Side-chain changes in a minibinder against a pectinesterase inhibitor domain

The site considered here asks a binder to cover a largely helical surface on which acidic and amide side chains lie among small nonpolar patches. Covering the patches is usually favorable, but a carboxylate that loses its water needs a positive charge or a hydrogen-bond donor in return. The target is a pectinesterase inhibitor domain-containing protein from Solanales, and the binder is a helical miniprotein of 69 residues.

Target sequence: MALSYKFLLVSLLSISFTLTNVRADLISDVCSKALKPAICLSALRGDSRSKGANLQGLATISIDLSLKNMQSAHDLVNTLLKQATDPKLKTRYSSCLENYNDGIDELRGLPALLKSGDYSGLNIHASAALDDPSTCDDNFSGPPAEAPQLKAASDKVQGLIGIILVISNLLK

Starting binder sequence: NAEELKERILEVLRDIWAKRGSFGQVTLEVIREKLAERGVDPSGFTPQEFMKIVKQAYHLFYEELKAAS

This is the structural model for those sequences.
Amino acid sequence: MALSYKFLLVSLLSISFTLTNVRADLISDVCSKALKPAICLSALRGDSRSKGANLQGLATISIDLSLKNMQSAHDLVNTLLKQATDPKLKTRYSSCLENYNDGIDELRGLPALLKSGDYSGLNIHASAALDDPSTCDDNFSGPPAEAPQLKAASDKVQGLIGIILVISNLLK
Amino acid sequence: NAEELKERILEVLRDIWAKRGSFGQVTLEVIREKLAERGVDPSGFTPQEFMKIVKQAYHLFYEELKAAS
């Protein structure tokens, strides 16, 4: 009788632990589908708000991080533009500044789409925002090269927006 | 011209959405590939001009989707 209950309890705890690990690891499930899985994992697991968050919460965090990092990349472009003396760099960074401004504007509209349950609109507008940092990178079709710091900022923002794309599809 | 390119991109977006229900990993490179499959060459446009037209097409597609719902 007592041994039977101990075996049952150990078995139930083992099953619960296994099921909890599979189902509670929502961040891993989201990030395995993301454009840049490593950036996704680092961003979500590194944010204390993601502890115990559902898909709605992870989407909120992802939009906030995307907007903050798009703004940070915009400010970096502005600094690079001010420092540039090469006419080609001035033109390229000026175009990038327009891209990051447009991306900020696109991302600012996403919270309302999430709140209203317009998950198709969330997906479409996040896809449009994804193209702004990549267009900036495309401006550099030869020397002089894009500053490595800006390329890294662009990659991070694209990865963060990719999280929004995955979650918008899961919420649909 | 820009209006014609926008229509071709809109056709690409409609086709992707019809098959997948989302744009999850659709990049500008993917859009260029889909345009090439249709015989459409956007090389007369700068990266900035092309992205602007793509963004307009995304916004038009969203309005189409809302109107149909």
């Amino acid at each position: 009788m007592a041994l039977s209950y101990k075996f049952l309890l150990v078995s139930l705890l083992s099953i619960s632990f296994t099921l909890t690990n599979v189902r509670a690891d929502l961040i891993s499930d989201v990030c395995s589908k993301a454009l840049k899985p490593a950036i996704c994992l680092s961003a979500l697991r590194g944010d204390s708000r993601s502890k115990g968050a559902n898909l709605q919460g992870l989407a909120t965090i992802s939009i906030d991080l995307s907007l903050k990092n798009m703004q940070s990349a915009h400010d970096l472009v502005n600094t690079l533009l001010k420092q540039a003396t090469d006419p080609k760099l001035k033109t390229r960074y000026s175009s990038c500044l327009e891209n990051y401004n447009d991306g900020i504007d696109e991302l600012r509209g996403l919270p309302a789409l999430l709140k209203s349950g317009d998950y198709s609109g969330l997906n479409i507008h996040a896809s449009a925002a994804l193209d702004d940092p990549s267009t900036c990178d495309d401006n550099f079709s030869g020397p002089p090269a894009e500053a490595p710091q800006l390329k890294a900022a662009s990659d991070k923002v694209q990865g963060l927006i990719g999280i929004i794309l995955v979650i918008s599809n899961l919420l649909k | 011209n820009a209006e014609e390119l926008k229509e071709r991109i809109l056709e690409v977006l409609r086709d992707i959405w019809a098959k997948r229900g989302s744009f999850g990993q659709v990049t500008l490179e993917v859009i260029r590939e889909k345009l090439a499959e249709r015989g459409v060459d956007p090389s007369g446009f700068t990266p900035q001009e092309f992205m602007k037209i793509v963004k307009q097409a995304y916004h038009l597609f969203y309005e189409e989707l809302k109107a149909a719902s």

All structures are predictions, and every effect on binding is computed from the modelled interface rather than measured. Each variant is made from, and compared with, the current lead, which at first is the starting binder.

Variant 1. Q25N shortens a residue in the loop between the binder's first and second helices, where Gln25 rests against target Leu35. Predicted affinity rises, and the variant becomes the current lead. Asn25 keeps the amide and touches the same leucine, so the contacts alone do not explain the gain.

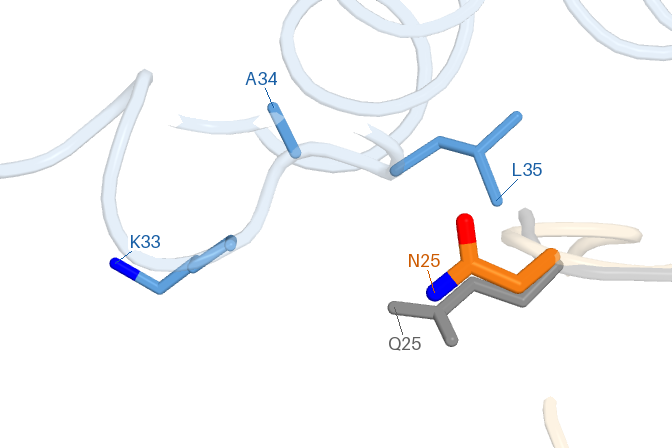
Q25N is shown beside target Lys33, Ala34 and Leu35, with the old side chain in gray, the new one in orange and target residues in blue. Dashes in these pictures mark polar contacts in a single prediction; the text goes by what most predictions agree on, which may be fewer bonds.

Variant 2. K55V+Y62I alters the binder's third helix. Lys55 forms salt bridges with target Glu106 and Asp132 and touches Ala128, while binder Tyr62 hydrogen-bonds to target Asp118 and lies against Gly121, Ile124 and His125. The pair is predicted to destabilize the complex greatly and is not kept. The binder adopts a different pose, with its Val55 against target His125 and its Ile62 without a lasting contact. Loss of both charge pairing and aromatic packing is the likely cause, though their shares cannot be separated here.

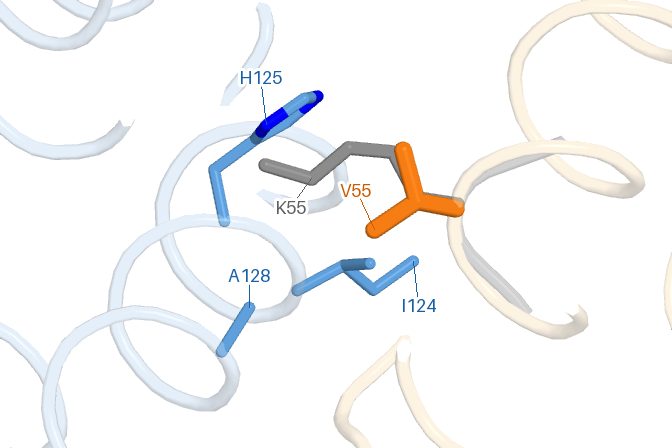
K55V is shown near target Ile124, His125 and Ala128, with the old binder superimposed on the new pose.

Variant 3. Q48E turns an amide into a carboxylate early in the binder's third helix, where Gln48 touches target Ser95 and hydrogen-bonds to Asn99 and Asn139. The calculation strongly disfavors the change. Glu48 retains only the bond to target Asn99. Glutamate has nearly the shape of glutamine, so the penalty probably comes from losing a hydrogen-bond donor and bringing negative charge near target Glu98.

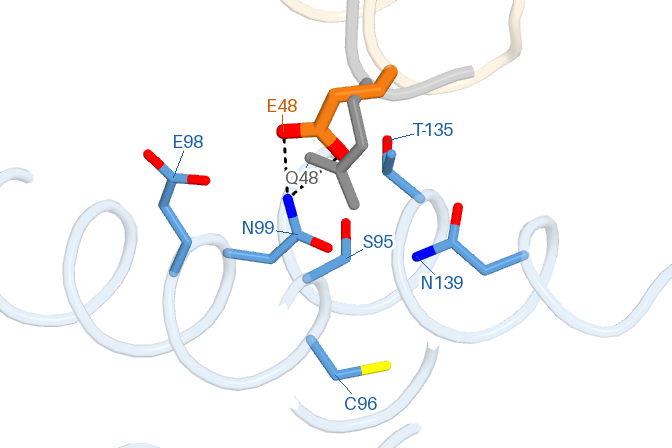
Q48E is shown among target Ser95, Glu98, Asn99, Thr135 and Asn139.

Variant 4. Y62V replaces the binder tyrosine that spans target Asp118, Gly121, Ile124 and His125 with a short, branched residue. Predicted affinity falls sharply. Val62 reaches only target Ile124; elsewhere, binder His59 loses its hydrogen bond to target Glu106, and binder Ser22 leaves target Asn169. Valine seems too small to cover this patch, and it has no hydroxyl to offer the aspartate.

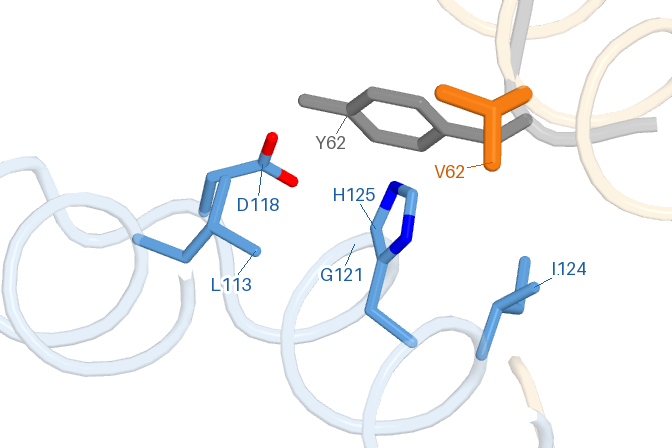
Y62V is shown with target Asp118, Gly121, Ile124 and His125.

Variant 5. L28P places proline in the binder's second helix, where Leu28 leans on target Asp131. The change is predicted to be harmful. Pro28 still touches that aspartate, so the cost may lie within the binder, since proline lacks a backbone NH and can distort a helix.

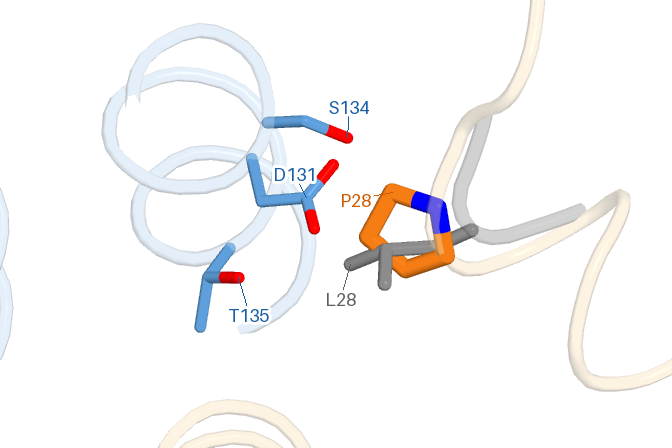
L28P is shown beside target Asp131, Ser134 and Thr135.

Variant 6. P47A removes the proline near the start of the binder's third helix, which sits against target Asp138. It is predicted to be tolerated, with no gain, and the current lead stands. Ala47 only grazes target Thr135 and Asp138, suggesting that close packing here contributes little.

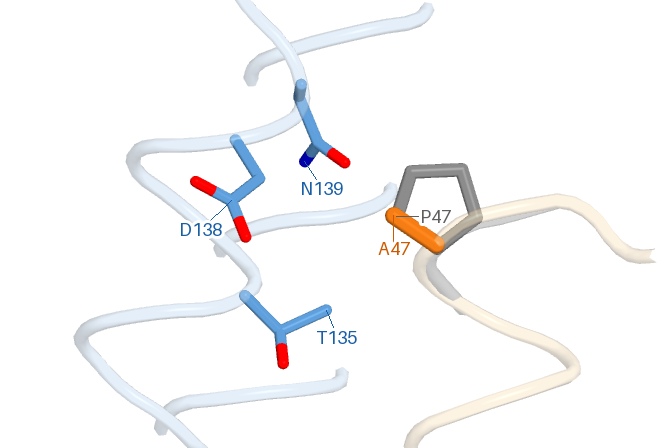
P47A is shown near target Thr135, Asp138 and Asn139.

Variant 7. G24V adds a side chain to the binder loop, where Gly24 makes only faint contact with target Asn123 and Leu165. The change is predicted to stabilize the complex and joins Q25N in the current lead. Val24 settles against target Leu165, Val166 and Asn169, and binder Asn25 gains a hydrogen bond to the backbone of target Leu35. Valine probably covers nonpolar surface that glycine leaves open, and it may also stiffen the loop.

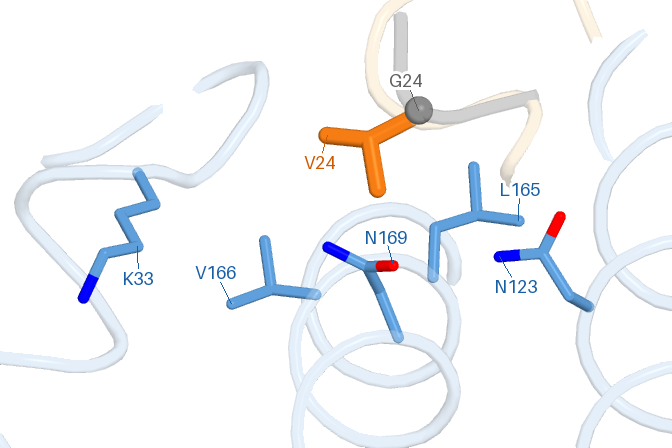
G24V is shown with target Asn123, Leu165, Val166 and Asn169.

Variant 8. Y62M substitutes a flexible thioether chain for the binder tyrosine that bonds to target Asp118 and covers Gly121, Ile124 and His125. This is predicted to be damaging. Met62 reaches target Ile124 and His125 but not Asp118 or Gly121, and the bond from binder His59 to target Glu106 disappears. Methionine apparently replaces only part of the ring's packing and none of the hydroxyl's bonding.

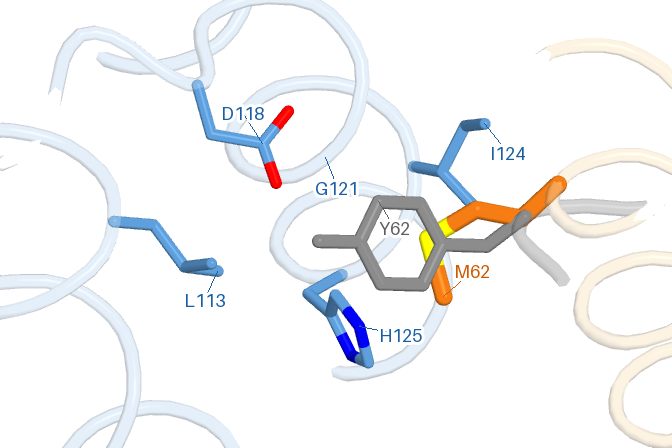
Y62M is shown against target Asp118, Gly121, Ile124 and His125.

Variant 9. Y58F removes the hydroxyl from binder Tyr58, which lies in the third helix over target Ile124, Ser127 and Ala128. Predicted affinity is essentially unchanged, and the change is not carried forward. Phe58 covers the same residues, which suggests that the hydroxyl is dispensable.

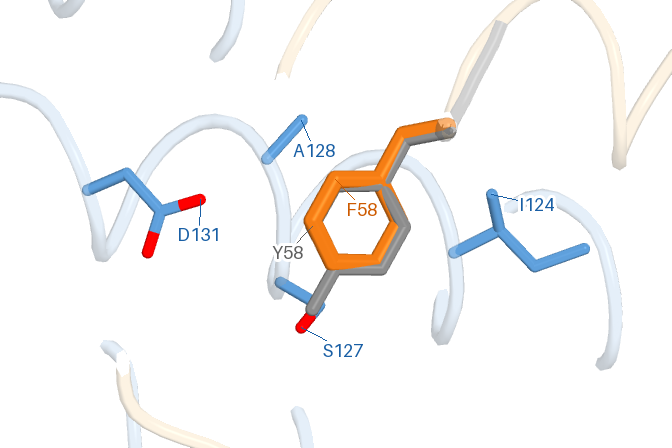
Y58F is shown over target Ile124, Ser127, Ala128 and Asp131.

Variant 10. F23I+V24M changes neighbors in the binder loop. Phe23 contacts target Ile124 and Ser127 and makes a backbone hydrogen bond to Asn123, while binder Val24 meets target Leu165, Val166 and Asn169. The combination is predicted to be severely damaging. Ile23 keeps the backbone bond and target Ile124 but loses Ser127, and binder Met24 retains valine's partners. Farther away, binder His59 and Tyr62 lose target Glu106 and His125, respectively. A reshaped loop may disturb how the third helix sits, but neither change can be blamed alone.

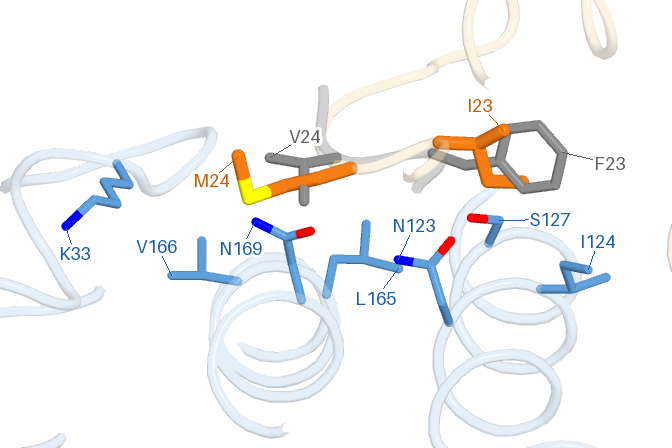
F23I+V24M is shown with target Asn123, Ile124, Ser127, Leu165, Val166 and Asn169.

Variant 11. W17H+Y62Q puts smaller polar residues in place of binder aromatics. Trp17, in the first helix, touches target Ser120, Asn123 and Ile124, and binder Tyr62 covers the adjoining patch and bonds to target Asp118. Predicted affinity falls. His17 has no persistent partner, while Gln62 touches target Ile124 and hydrogen-bonds to His125. Binder Gln48 and His59 also lose their bonds to target Asn139 and Glu106. The new polar contacts apparently do not repay these losses and the reduced aromatic cover.

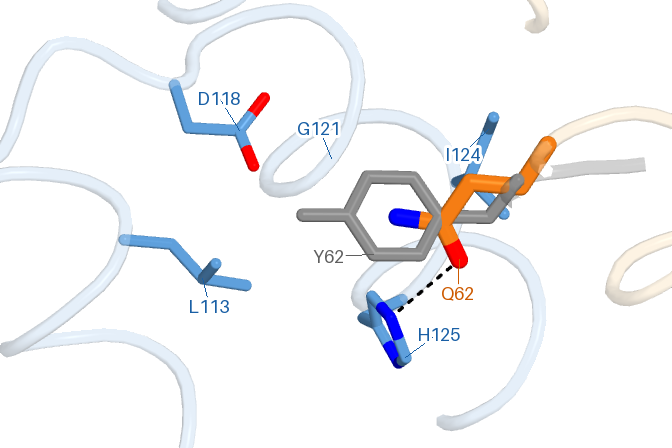
Y62Q is shown beside target Asp118, Gly121, Ile124 and His125.

Variant 12. P47Q puts a longer, polar side chain where binder Pro47 meets target Asp138. It is predicted to be harmless but no better, so proline stays. Gln47 keeps that contact, consistent with a position that makes few demands on side-chain shape.

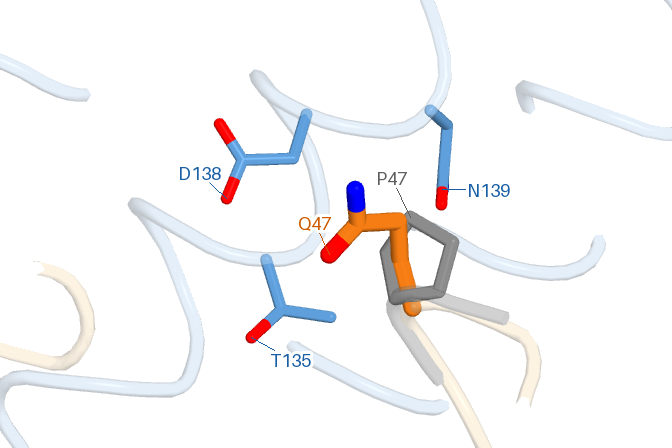
P47Q is shown beside target Thr135, Asp138 and Asn139.

Variant 13. N25L makes binder loop residue 25 nonpolar; the asparagine touches target Leu35 and hydrogen-bonds to its backbone. The calculation neither favors nor disfavors the change, and the current lead is retained. Leu25 still touches target Leu35 but cannot make the bond, and binder Val24 loses target Asn169. The hydrogen bond may be worth little, perhaps because water can supply an equivalent.

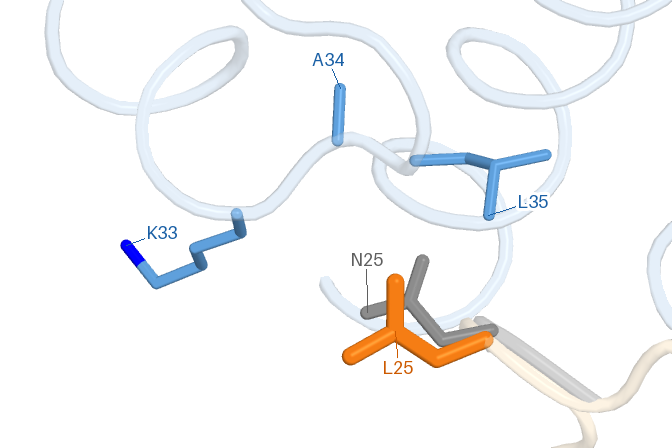
N25L is shown near target Lys33, Ala34 and Leu35.

Variant 14. K6R+N25G exchanges binder Lys6, a first-helix residue without a stable target contact, and removes the loop side chain that engages target Leu35. Predicted affinity holds about level, and neither change is kept. Arg6 and Gly25 make no lasting contact with the target. Binder Val24 loses target Val166 and Asn169, while binder Ser22 gains a hydrogen bond to target Asn123, so the loop may compensate by rearranging.

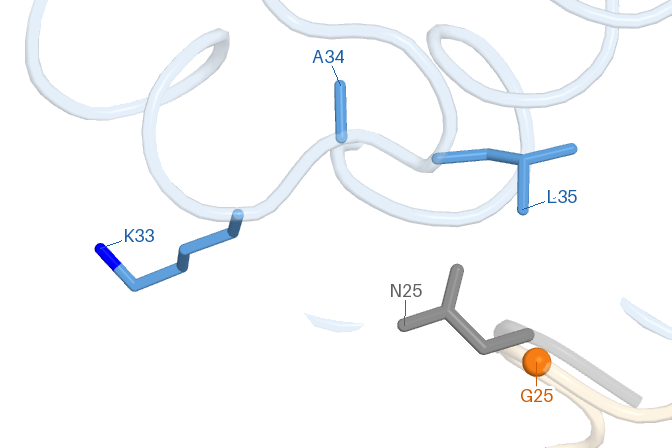
N25G is shown with target Lys33, Ala34 and Leu35.

Variant 15. Y58A removes the whole binder ring that lies over target Ile124, Ser127 and Ala128. The change is predicted to be tolerated, without displacing the current lead. Ala58 merely brushes target Ile124. Binder Lys55 gains a hydrogen bond to the backbone of target Ala128, while binder Gln48 and His59 lose theirs to target Asn139 and Glu106. Despite its broad contact, the ring seems to bring little net benefit.

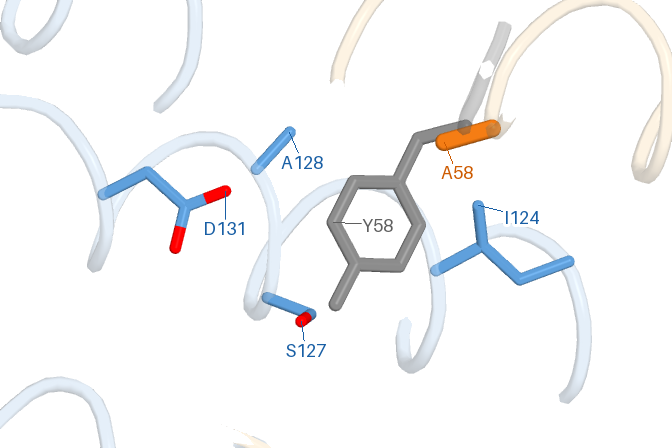
Y58A is shown near target Ile124, Ser127, Ala128 and Asp131.

Variant 16. M51G+Y58L reduces bulk along the binder's third helix, where Met51 lies against target Asp131 and Thr135, and Tyr58 against target Ile124, Ser127 and Ala128. The pair is predicted to be advantageous, and both changes enter the current lead. Gly51 scarcely reaches target Thr135, and Leu58 keeps tyrosine's partners. Binder Gln48 gains hydrogen bonds to target Glu98 and the backbone of Ser95, and binder Leu28 reaches target Ser134, although binder Lys55 no longer packs against target Ala128. Smaller side chains may let the helices seat more closely, but neither change is tested alone.

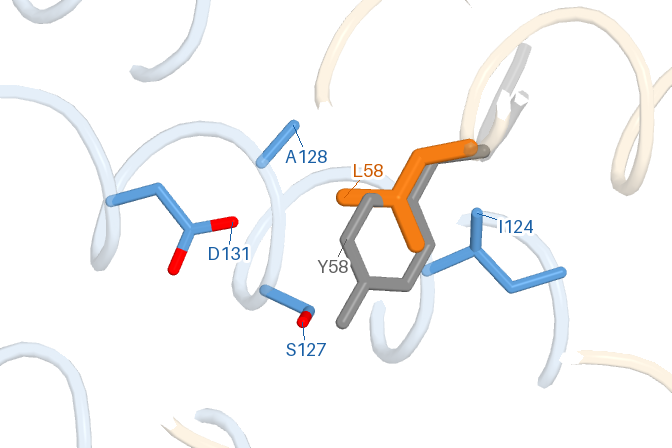
Y58L is shown over target Ile124, Ser127, Ala128 and Asp131.

Variant 17. Q56E adds a negative charge to the binder's third helix at a position with no sustained target contact. It is predicted to be harmless, offers no advantage and is not kept. Glu56 also stays clear of the target, which probably explains why the exchange that is costly at binder position 48 is neutral here.

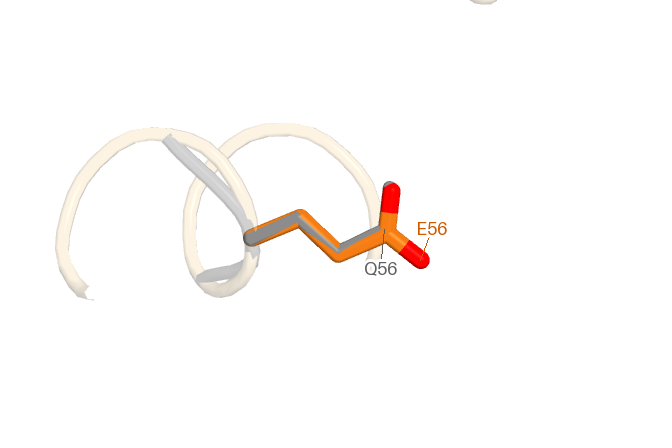
Q56E is shown with no target residue near enough to be drawn.

Variant 18. V24I+N25V places adjacent β-branched residues in the binder loop, where Val24 meets target Leu165, Val166 and Asn169, and binder Asn25 bonds to the backbone of target Leu35. The variant is disfavored by the calculation. Ile24 keeps the same partners, Val25 hardly reaches target Leu35, and binder Gln48 loses its bond to the backbone of target Ser95. Since leucine and glycine are tolerated at position 25, losing the amide is an unlikely explanation; extra bulk at 24 or a constrained loop backbone is more plausible.

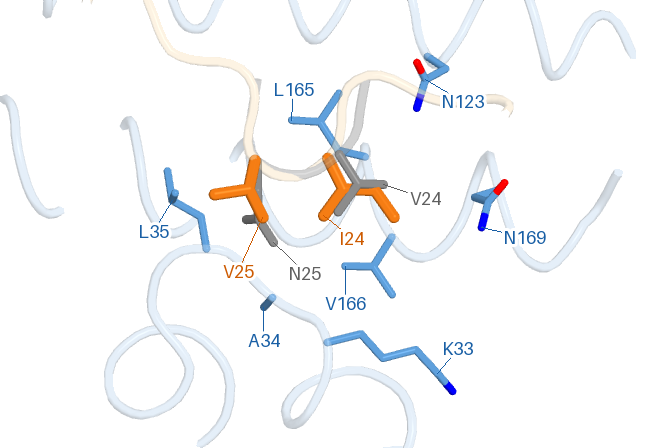
V24I+N25V is shown with target Lys33, Leu35, Leu165, Val166 and Asn169.

The best design overall is variant 16, which carries G24V+Q25N+M51G+Y58L. The calculation favors it by a wide margin over the starting binder, and its interface is predicted with confidence.

Final binder sequence: NAEELKERILEVLRDIWAKRGSFVNVTLEVIREKLAERGVDPSGFTPQEFGKIVKQALHLFYEELKAAS

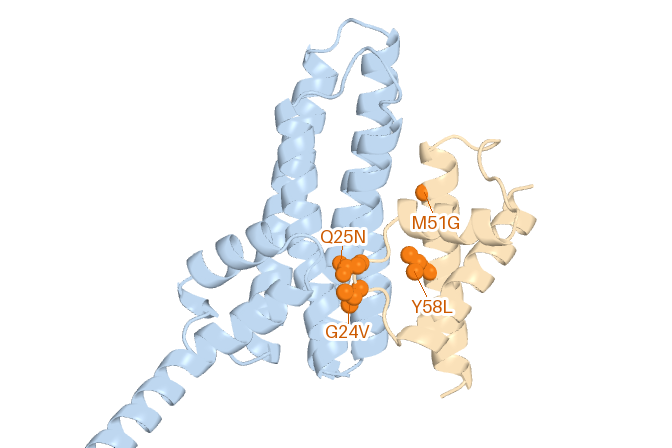
The whole final complex is shown with the target in pale blue, the binder in pale orange and the side chains that differ from the start as orange spheres.

The predictions favor a binder that brings donors and positive charge to this target's polar surface and fitted side chains to its nonpolar patches. Single changes give the clearest support to three binder residues: glutamine at 48, bonding to target Asn99 and Asn139; tyrosine at 62, reaching target Asp118 while covering Ile124 and His125; and valine at 24, against target Leu165 and Val166. Lysine at binder position 55, paired with target Glu106 and Asp132, and the binder aromatics Trp17 and Phe23 around target Ile124 also appear worth keeping, although that evidence comes only from paired changes. In the final model, binder Arg32 and Lys52 form salt bridges with target Asp138 and Glu98, but neither position is varied.

Elsewhere on the binder, the predictions favor glycine at 51 together with leucine at 58, and asparagine over glutamine at 25, though the asparagine's hydrogen bond seems optional. Positions 6, 47 and 56 accept the substitutions tried, and 58 needs no aromatic ring. The predictions argue against a carboxylate at 48, proline at 28, smaller nonaromatic residues at 62, and the loop combinations F23I+V24M and V24I+N25V.